# Mutating an antibody Fv against a Bacillaceae acylphosphatase

The target is acylphosphatase from Bacillaceae: MAKLHAHMIISGRVQGVGFRFTTLQLADKYGITGWVRNLPDSTVEIEAEGKAEQLYQFIDQIKAGPSRVAKVRNVELSISDQLINYRTFNLKH

The starting Fv, with heavy (HC) and light (LC) chains each numbered sequentially: VH: EVQLVESGGGLVQPGGSLRLSCAASGFSVSSPAMHWVRQAPGKGLEWVASIDPRFGRTSYADSVKGRFTISADTSKNTAYLQMNSLRAEDTAVYYCARRPDSEEVTGSGNALEYWGQGTLVTVSS VL: DIQMTQSPSSLSASVGDRVTITCRASQSVLDYLAWYQQKPGKAPKLLIYSADRLASGVPSRFSGSRSGTDFTLTISSLQPEDFATYYCQQSAYIPWTFGQGTKVEIK

Predicted starting complex, target first:
């Protein structure tokens, strides 16, 4: 399976609701590498790399709201086959 | 009210340069991504370039990569498209565009709700 | 690159007709599919986003649907102001790509 790169900007009620920690758990579940961070405009940014099927499942779970209290209103998504080749999945500042 | 107004189009010889401007009002260009889309006479729409000034992320269509540069000046609330090494196939109306306001439109993704009126670029020898 | 293939390239229809336009993506674009209407000399107008959601101010006779990589725009009862060219656009993959357009003309 070919690996893909996804960049996402997530808006809604997504900061201060356990979103980043739940994203770490989802990344581990689907074998995703990359990072997640809060942005000053109250959005969340994700860089995610993984095998295509697992990456799509990861994106679907993010869009559904990965924590009980998060409310995802929109996901700006950009997918490409140009990899950064992240080794781990981390919180980023 | 959100408004986008393009300017800077005109007639130019092959190999020449132009800079297009997209003046924004009703929002700050510092937040949502801004895009350029072009349409050759009698033809369909083609995405050209995008900028997200939140992190300076830019992307380009292969047909313009290396020749065009997208930028934004938040102090002037304006996005730009610098076009160098122009070719006849770059002849088109150039639109700037922006996604829906996220507070009012759930699940819009990257759809383009706001468009300027367009500015014509003609590259002719 | 993701190719977006629209069908038909053009059609002739009468006021009141049901019109269906299809768009096929060469691979999955999830639900990141939009439909635009464009009249001569004008900028495109957003009709549908996220495959099936109606944009603000768009009449309810317009609807969108998705089946896998196949997307459909339907106009349930064509009105005089609906004669235009329609484009689909995927915005999941860089580069973003549009279909070649479907011109809807008066019969």
């Amino acid at each position: 399976m070919a690996k893909l790169h996804a960049h996402m900007i997530i808006s809604g009620r997504v900061q201060g609701v356990g979103f980043r920690f739940t994203t770490l758990q989802l990344a581990d579940k689907y074998g995703i590498t990359g990072w997640v961070r809060n942005l000053p405009d109250s959005t969340v940014e994700i860089e995610a790399e993984g095998k295509a099927e697992q990456l799509y499942q990861f994106i679907d779970q993010i869009k559904a709201g990965p924590s009980r209290v998060a409310k995802v209103r929109n996901v700006e998504l950009s997918i490409s086959d140009q990899l950064i080749n992240y080794r781990t999945f981390n919180l980023k500042h | 009210e959100v408004q986008l107004v393009e300017s800077g189009g005109g007639l130019v010889q092959p190999g020449g340069s132009l800079r297009l401007s997209c003046a924004a009002s009703g929002f700050s260009v510092s937040s949502p991504a801004m895009h350029w889309v072009r349409q050759a006479p009698g033809k369909g729409l083609e995405w050209v370039a995008s900028i997200d000034p939140r992190f300076g992320r830019t992307s380009y269509a292969d047909s313009v990569k290396g020749r065009f540069t997208i930028s934004a000046d938040t102090s002037k609330n304006t996005a730009y498209l610098q076009m160098n090494s122009l070719r006849a196939e770059d002849t088109a109306v150039y639109y700037c565009a922006r996604r829906p306001d996220s507070e009012e439109v759930t699940g819009s993704g990257n759809a383009l709700e706001y468009w300027g009126q367009g500015t014509l670029v003609t590259v002719s020898s | 690159d993701i190719q977006m293939t629209q069908s038909p390239s053009s059609l002739s229809a009468s006021v009141g007709d049901r019109v269906t336009i299809t768009c096929r993506a060469s691979q999955s674009v999830l639900d990141y599919l939009a439909w635009y209407q464009q009249k001569p000399g004008k900028a495109p107008k957003l009709l549908i986003y996220s495959a099936d959601r109606l944009a603000s101010g768009v009449p309810s006779r317009f609807s969108g649907s998705r089946s896998g990589t196949d997307f459909t725009l339907t106009i349930s009862s064509l009105q005089p102001e609906d004669f235009a060219t329609y484009y689909c656009q995927q915005s999941a993959y860089i580069p973003w790509t549009f279909g070649q357009g479907t011109k809807v003309e008066i019969k």

All structures and binding outcomes here are computed predictions, and none comes from an experiment.

## HC Glu103 to Tyr

Does HC Glu103 to Tyr reduce affinity for the target?

No, predicted affinity seems steady. In CDR-H3, Glu103 only grazes the target's Arg73, and Tyr makes no lasting contact, so the lost charge apparently contributes little. The starting design remains the reference, the best so far, on which each new design is built.

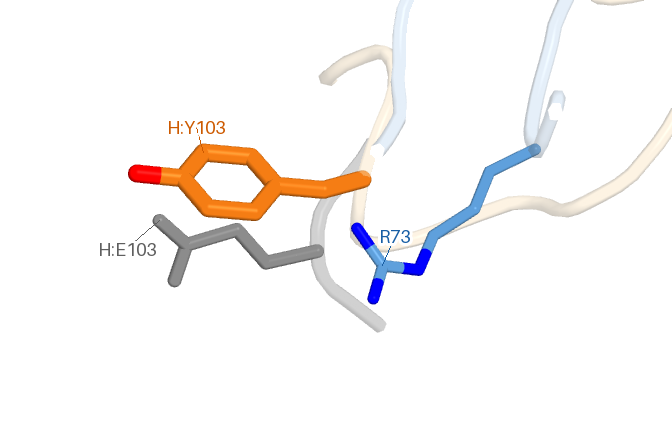
HC Glu103 to Tyr near target Arg73, with the old side chain gray, the new one orange and target residues blue. Only one of the repeated predictions is pictured each time, with dashes for its possible hydrogen bonds; the discussion ignores those that don't recur across predictions.

## HC Thr106 to Glu

Is HC Thr106 to Glu likely to improve, impair or maintain binding?

It is predicted to improve binding. Both Thr and Glu at this CDR-H3 position rest against the target's Arg73. A negative charge may suit that positive neighbor, although no salt bridge appears. Elsewhere, LC Ser28, Leu30 and Tyr93 gain packing against target Tyr56, Ile59 and Leu4, respectively, which suggests a snugger overall fit. This design becomes the reference.

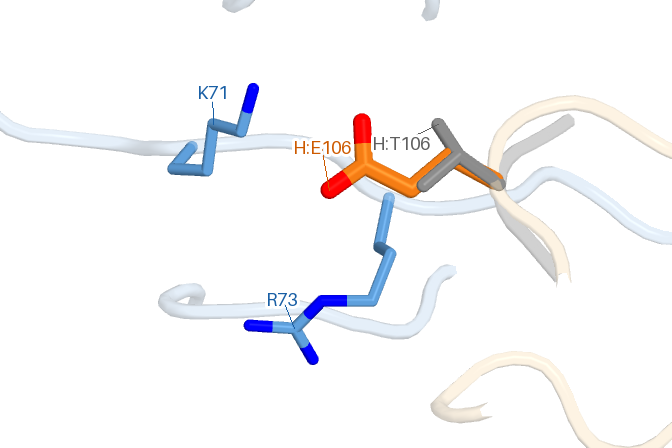
HC Thr106 to Glu, with target Lys71 and Arg73.

## LC Tyr93 to His

Is the LC Tyr93 to His design a poorer binder than the reference?

Yes, it is predicted to be poorer. From CDR-L3, Tyr93 lies against the target's Leu4, Tyr56 and Ile79 and hydrogen bonds to Tyr56. His keeps only the Ile79 contact. In this setting, the smaller, more polar ring seems to cover less of that largely hydrophobic patch. The reference keeps Tyr.

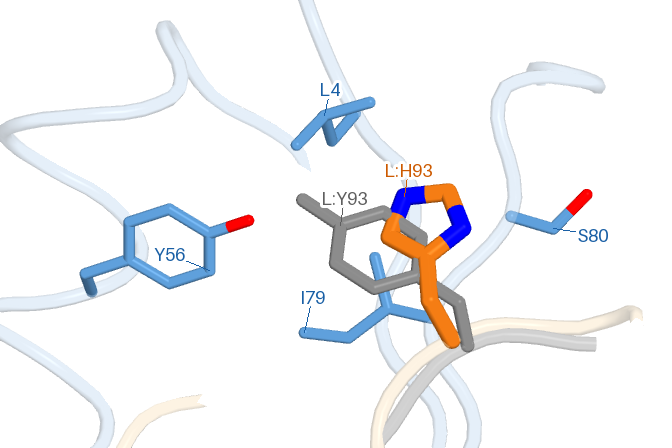
LC Tyr93 to His, with target Leu4, Tyr56, Ile79 and Ser80.

## HC Ser108 to Val

Does HC Ser108 to Val strengthen binding?

No, modelled binding stays about the same. This CDR-H3 residue hydrogen bonds to the target's Asn74 through its backbone, which Val does as well as Ser. The hydroxyl therefore looks dispensable, and the branched side chain finds nothing new. The reference is unchanged.

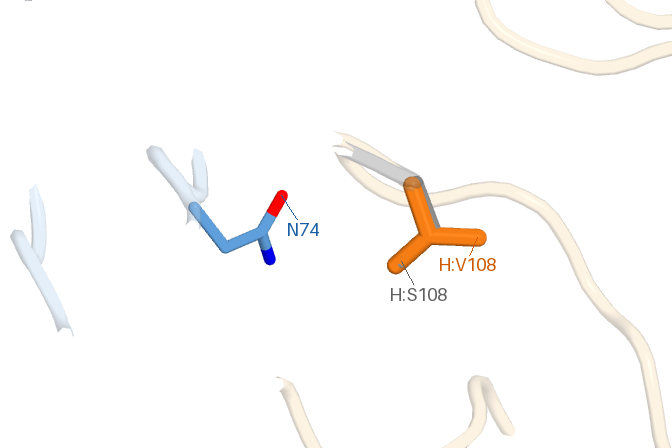
HC Ser108 to Val, with target Asn74.

## HC Glu104 to Lys

Does the HC Glu104 to Lys design gain or lose affinity?

Neither; computed affinity is roughly conserved. At this CDR-H3 position, neither Glu nor Lys stays in contact with the target, which probably explains why even a charge reversal passes unnoticed. The mutation is not kept.

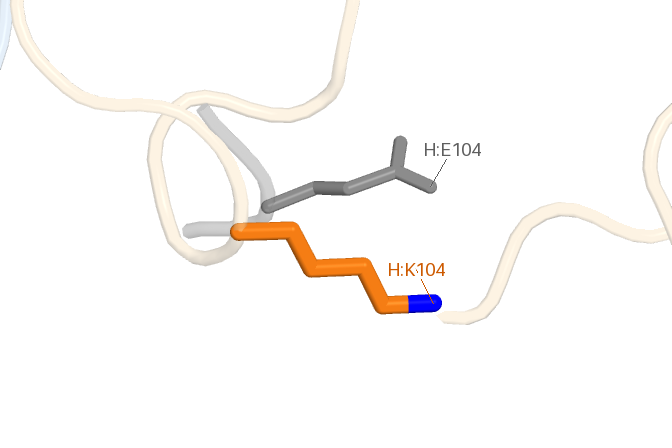
HC Glu104 to Lys, with no target residue near enough to draw.

## HC Asn110 to Leu and LC Ile94 to Ser

Can I combine HC Asn110 to Leu with LC Ile94 to Ser without losing binding?

No, predicted binding drops sharply. In the reference, Asn110 of CDR-H3 hydrogen bonds to the backbone of target Leu77, and Ile94 of CDR-L3 pairs backbone to backbone with target Ile79. The new design cannot be placed on the target reliably, so its contacts are unknown. Leu has no polar side chain to replace the Asn bond, and Ser may support its loop less well than Ile, but either mutation could be responsible. Both are discarded.

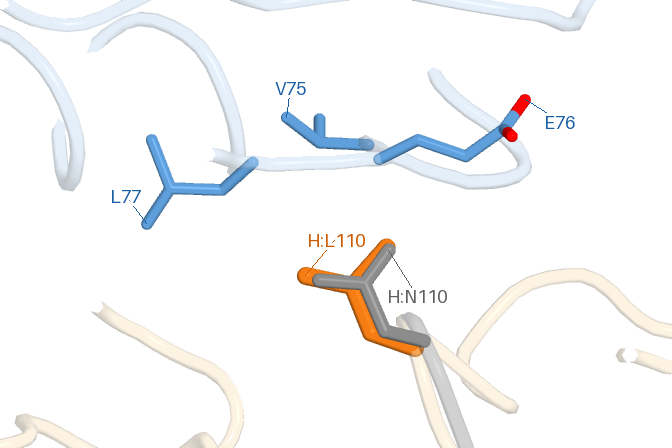
HC Asn110 to Leu, overlaid on the reference pose, with target Val75, Glu76 and Leu77.

## HC Ala33 to Pro and LC Tyr93 to His

Does pairing HC Ala33 to Pro with LC Tyr93 to His reduce affinity?

No, predicted affinity increases. Ala33 in CDR-H1 has no stable contact with the target, while Pro just brushes target Glu76. His93 gives up the Leu4 contact and the hydrogen bond to Tyr56 that Tyr makes, but now packs against both Tyr56 and Ile79 of the target.

Since His93 alone does worse on the same reference, Pro33 appears to make the difference. Its ring restricts the backbone and may steady the loops, though the contacts do not explain the gain and Pro is never tried alone. Both mutations enter the new reference.

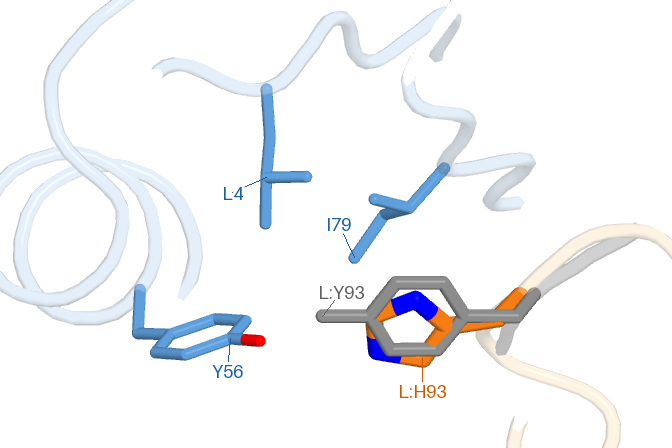
LC Tyr93 to His, with target Leu4, Tyr56 and Ile79.

## HC Arg54 to Trp and LC Tyr32 to Arg

Would HC Arg54 to Trp with LC Tyr32 to Arg improve, impair or maintain binding?

The pair is predicted to impair it severely. Arg54 in CDR-H2 forms a salt bridge with target Glu76. Tyr32 in CDR-L1 packs against target Lys63 and Leu77, and hydrogen bonds to Lys63 and the backbone of Val75. No dependable binding arrangement emerges once both are replaced. Trp cannot form the salt bridge, and Arg would bring a positive charge near Lys63, so either could do harm. Neither is kept.

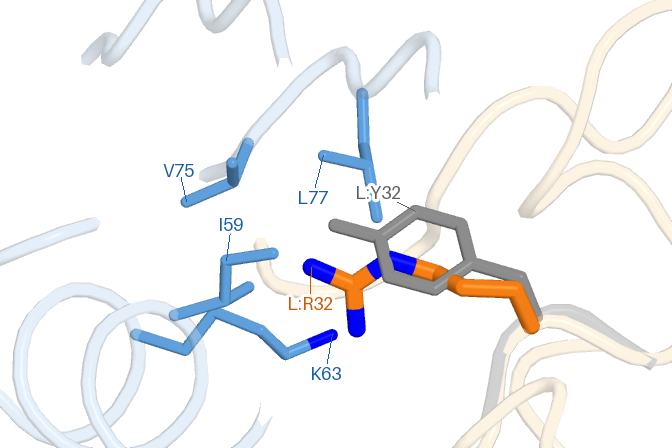
LC Tyr32 to Arg, overlaid on the reference pose, with target Ile59, Lys63, Val75 and Leu77.

## HC Glu104 to Lys and HC Glu113 to Leu

Do HC Glu104 to Lys and HC Glu113 to Leu together make a poorer binder?

No, the prediction is an equivalent binder. Both CDR-H3 positions lack lasting target contacts before and after, so their charges seem to matter little. LC His93 gains a hydrogen bond to target Tyr56, with no evident benefit. The reference stands.

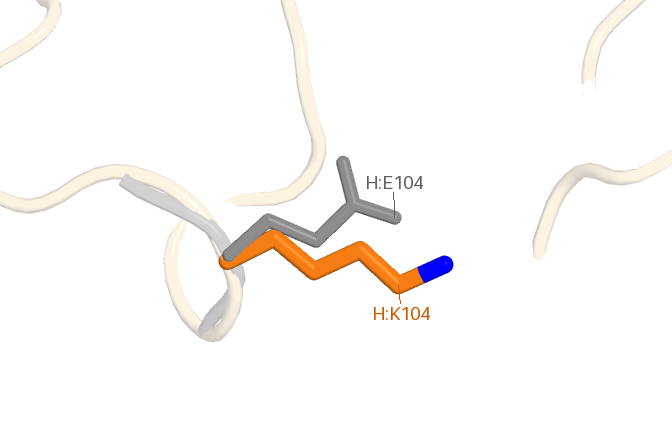
HC Glu104 to Lys, with no target residue close enough to show.

## LC Leu30 to Arg and LC Ala92 to Val

Does LC Leu30 to Arg with LC Ala92 to Val strengthen binding?

No, modelled binding gets much weaker. Leu30 in CDR-L1 packs against target Tyr56 and Ile59; Arg keeps Tyr56, loses Ile59 and forms a salt bridge with Asp60. In CDR-L3, Val92 retains Ala's backbone bond to target Ile79 and adds packing on Leu77 and Ile79. HC Arg57 also gains a salt bridge with target Glu45.

However, LC Ser28 and His93 both lose their packing on target Tyr56. Disturbing that patch may cost more than the new contacts return, though the two mutations cannot be judged separately. Both are dropped.

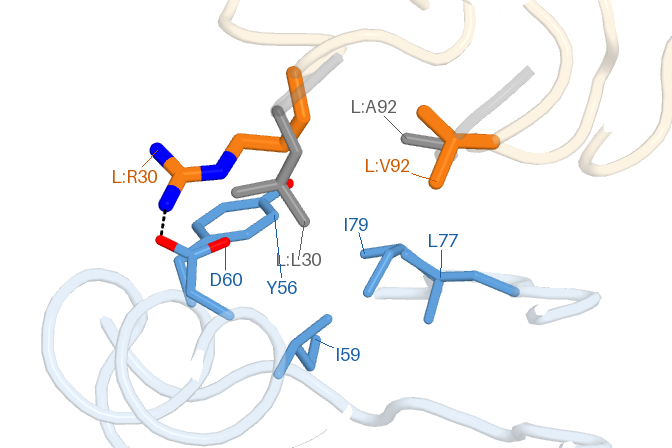
LC Leu30 to Arg and LC Ala92 to Val, with target Tyr56, Ile59, Asp60, Leu77 and Ile79.

## LC Ser91 to Arg

Does the LC Ser91 to Arg design gain or lose affinity?

It loses predicted affinity. Ser and Arg at this CDR-L3 position each make only glancing contact with target Leu77, and LC Gln27 and His93 even gain hydrogen bonds to target Tyr56. These contacts do not account for the loss; possibly the long, charged side chain fits badly among the binder's own loops. Ser stays.

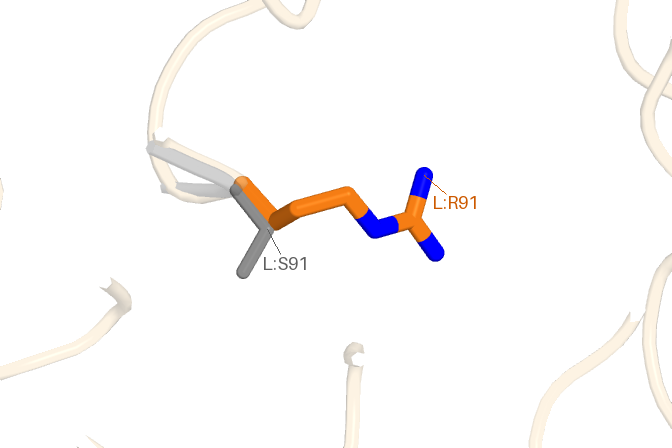
LC Ser91 to Arg, with no target residue within drawing range.

## HC Arg57 to Tyr and HC Gly107 to Asn

Can I make HC Arg57 to Tyr and HC Gly107 to Asn without losing binding?

Yes, binding is expected to hold steady. In CDR-H2, Tyr57 packs against target His7 as Arg does, and trades the salt bridge with Glu47 for a hydrogen bond to Glu45. In CDR-H3, Asn107 preserves Gly's backbone bond with target Arg73, and neighboring HC Glu106 gains a salt bridge to that arginine. The exchanges seem to balance, and the reference is unchanged.

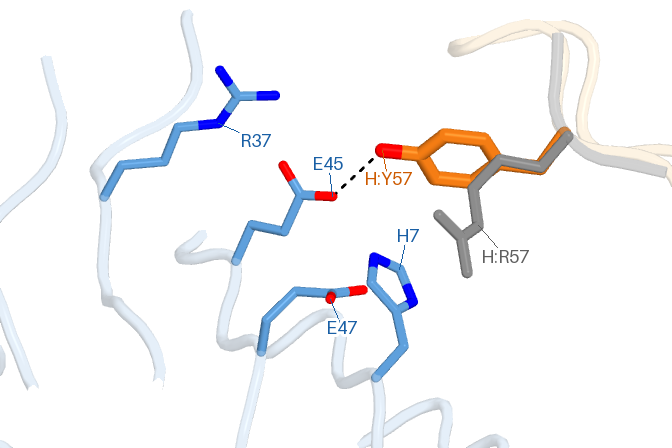
HC Arg57 to Tyr, with target His7, Arg37, Glu45 and Glu47.

## HC Pro33 to Gly and HC Gly109 to Ala

Does HC Pro33 to Gly with HC Gly109 to Ala reduce affinity?

Yes, computed affinity falls steeply. Gly33 loses Pro's light touch on target Glu76. Ala109 in CDR-H3 keeps the backbone bond to target Asn74, but the binder shifts and HC Ser108 loses its own bond to Asn74. Gly may loosen CDR-H1, or Ala may resist a backbone shape that Gly allows in CDR-H3; this design cannot say which. Neither is carried forward.

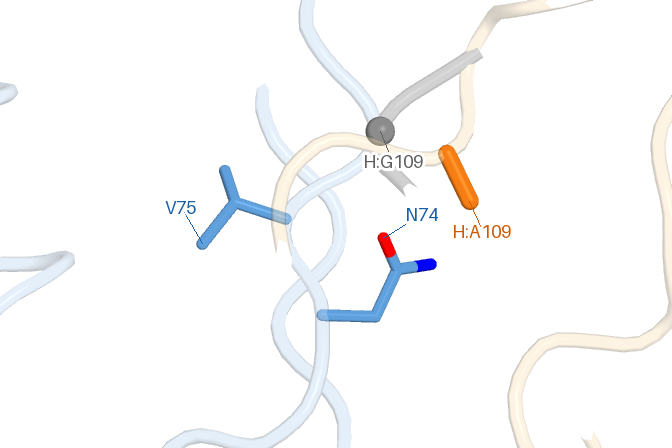
HC Gly109 to Ala, with target Asn74 and Val75.

## HC Arg57 to Lys and HC Asn110 to Tyr

Is HC Arg57 to Lys with HC Asn110 to Tyr likely to improve, impair or maintain binding?

The pair is predicted to impair it. Lys57 keeps the positive charge, yet loses the salt bridge with target Glu47 and only skims His7. Tyr110 packs against target Asn74 and Glu76 in place of Asn's bond to the Leu77 backbone.

Nearby contacts rearrange. HC Arg99 stops packing on target Glu76, HC Ser108 switches its hydrogen bond from Asn74 to Lys63, HC Gly109 bonds to the Val75 backbone, and LC His93 bonds to Tyr56. These gains apparently fail to offset the losses, which could stem from either mutation. The reference stays.

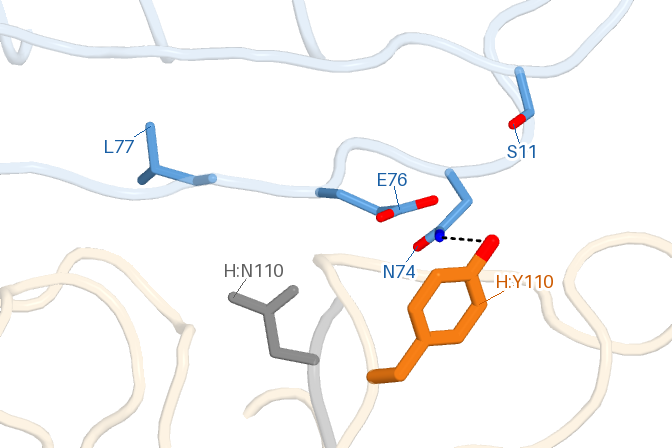
HC Asn110 to Tyr, with target Ser11, Asn74, Glu76 and Leu77.

## HC Gly107 to Lys

Is the HC Gly107 to Lys design a poorer binder than the reference?

No, it is modelled as about equal. Lys keeps the backbone-to-backbone bond with target Arg73 and adds no contact. As with Asn, there seems to be room for a side chain here but no reward for one. Gly is retained.

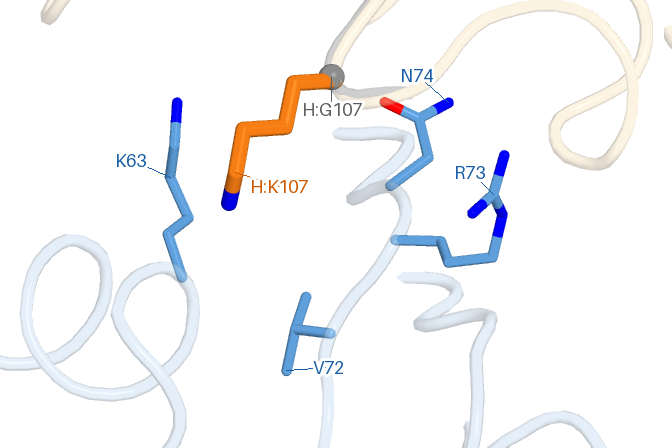
HC Gly107 to Lys, with target Lys63, Val72, Arg73 and Asn74.

## HC Gly107 to Gln and HC Asn110 to Tyr

Does HC Gly107 to Gln with HC Asn110 to Tyr strengthen binding?

No, predicted binding is far weaker. Gln107 loses the backbone bond to target Arg73 and merely brushes Arg73, Asn74 and Val75. Tyr110 leans on target Glu76 and no longer bonds to Leu77. The binder moves, and HC Arg54 loses its salt bridge with Glu76. Position 107 tolerates Asn and Lys, while every design replacing Asn110 does worse, so Tyr110 is the likelier cause, although it is never tested alone. Neither mutation is kept.

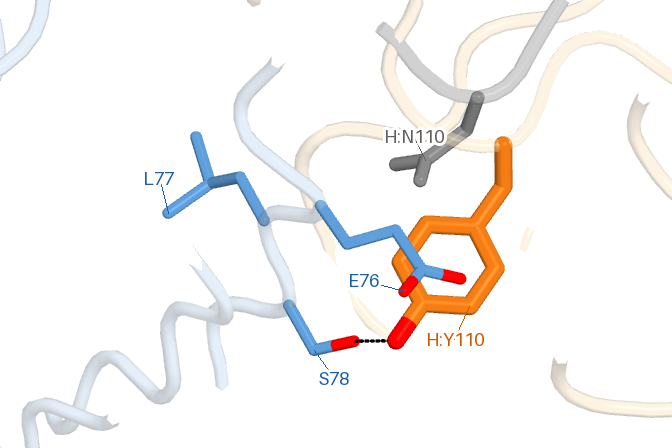
HC Asn110 to Tyr, with target Glu76, Leu77 and Ser78.

## The resulting design

Which design is best overall?

It carries HC Thr106 to Glu, HC Ala33 to Pro and LC Tyr93 to His. It is predicted to bind far better than the starting Fv, with a confidently modelled interface.

Its sequence is: VH: EVQLVESGGGLVQPGGSLRLSCAASGFSVSSPPMHWVRQAPGKGLEWVASIDPRFGRTSYADSVKGRFTISADTSKNTAYLQMNSLRAEDTAVYYCARRPDSEEVEGSGNALEYWGQGTLVTVSS VL: DIQMTQSPSSLSASVGDRVTITCRASQSVLDYLAWYQQKPGKAPKLLIYSADRLASGVPSRFSGSRSGTDFTLTISSLQPEDFATYYCQQSAHIPWTFGQGTKVEIK

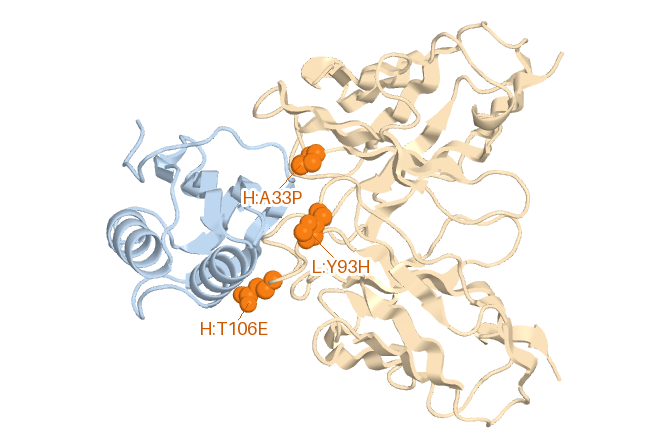
The whole final complex, with the target pale blue, the binder pale orange and the side chains that differ from the start as orange spheres.

## What the target wants from a binder

What do the predictions favor?

They favor a binder that follows the target's strand from Arg73 to Ile79 with hydrogen bonds. HC residues 107 to 109 and LC residues 92 and 94 use their backbones, while HC Asn110 and LC Tyr32 use polar side chains. Around that strand, the favored design sets HC Arg54 and Arg99 against target Glu76, HC Glu106 beside Arg73, and LC Asp31 against Lys63. HC Pro33 seems to help indirectly.

Packing completes the interface. Hydrophobic LC Leu30 covers target Tyr56 and Ile59, and the ring of LC His93 covers Tyr56 and Ile79, though His succeeds only alongside Pro33. HC Phe55, never varied, covers target Ile9 and Leu39. At HC 57, Arg or Tyr can reach target His7 and a nearby glutamate.

The predictions argue against Arg at LC 91 and, on the evidence of paired mutations only, against replacing HC Asn110, Arg54, Pro33 or Gly109, or LC Leu30, Tyr32, Ala92 or Ile94. The substitutions tried at HC 103, 104, 107, 108 and 113 offer no gain, and extra contacts are of little use when established ones are lost.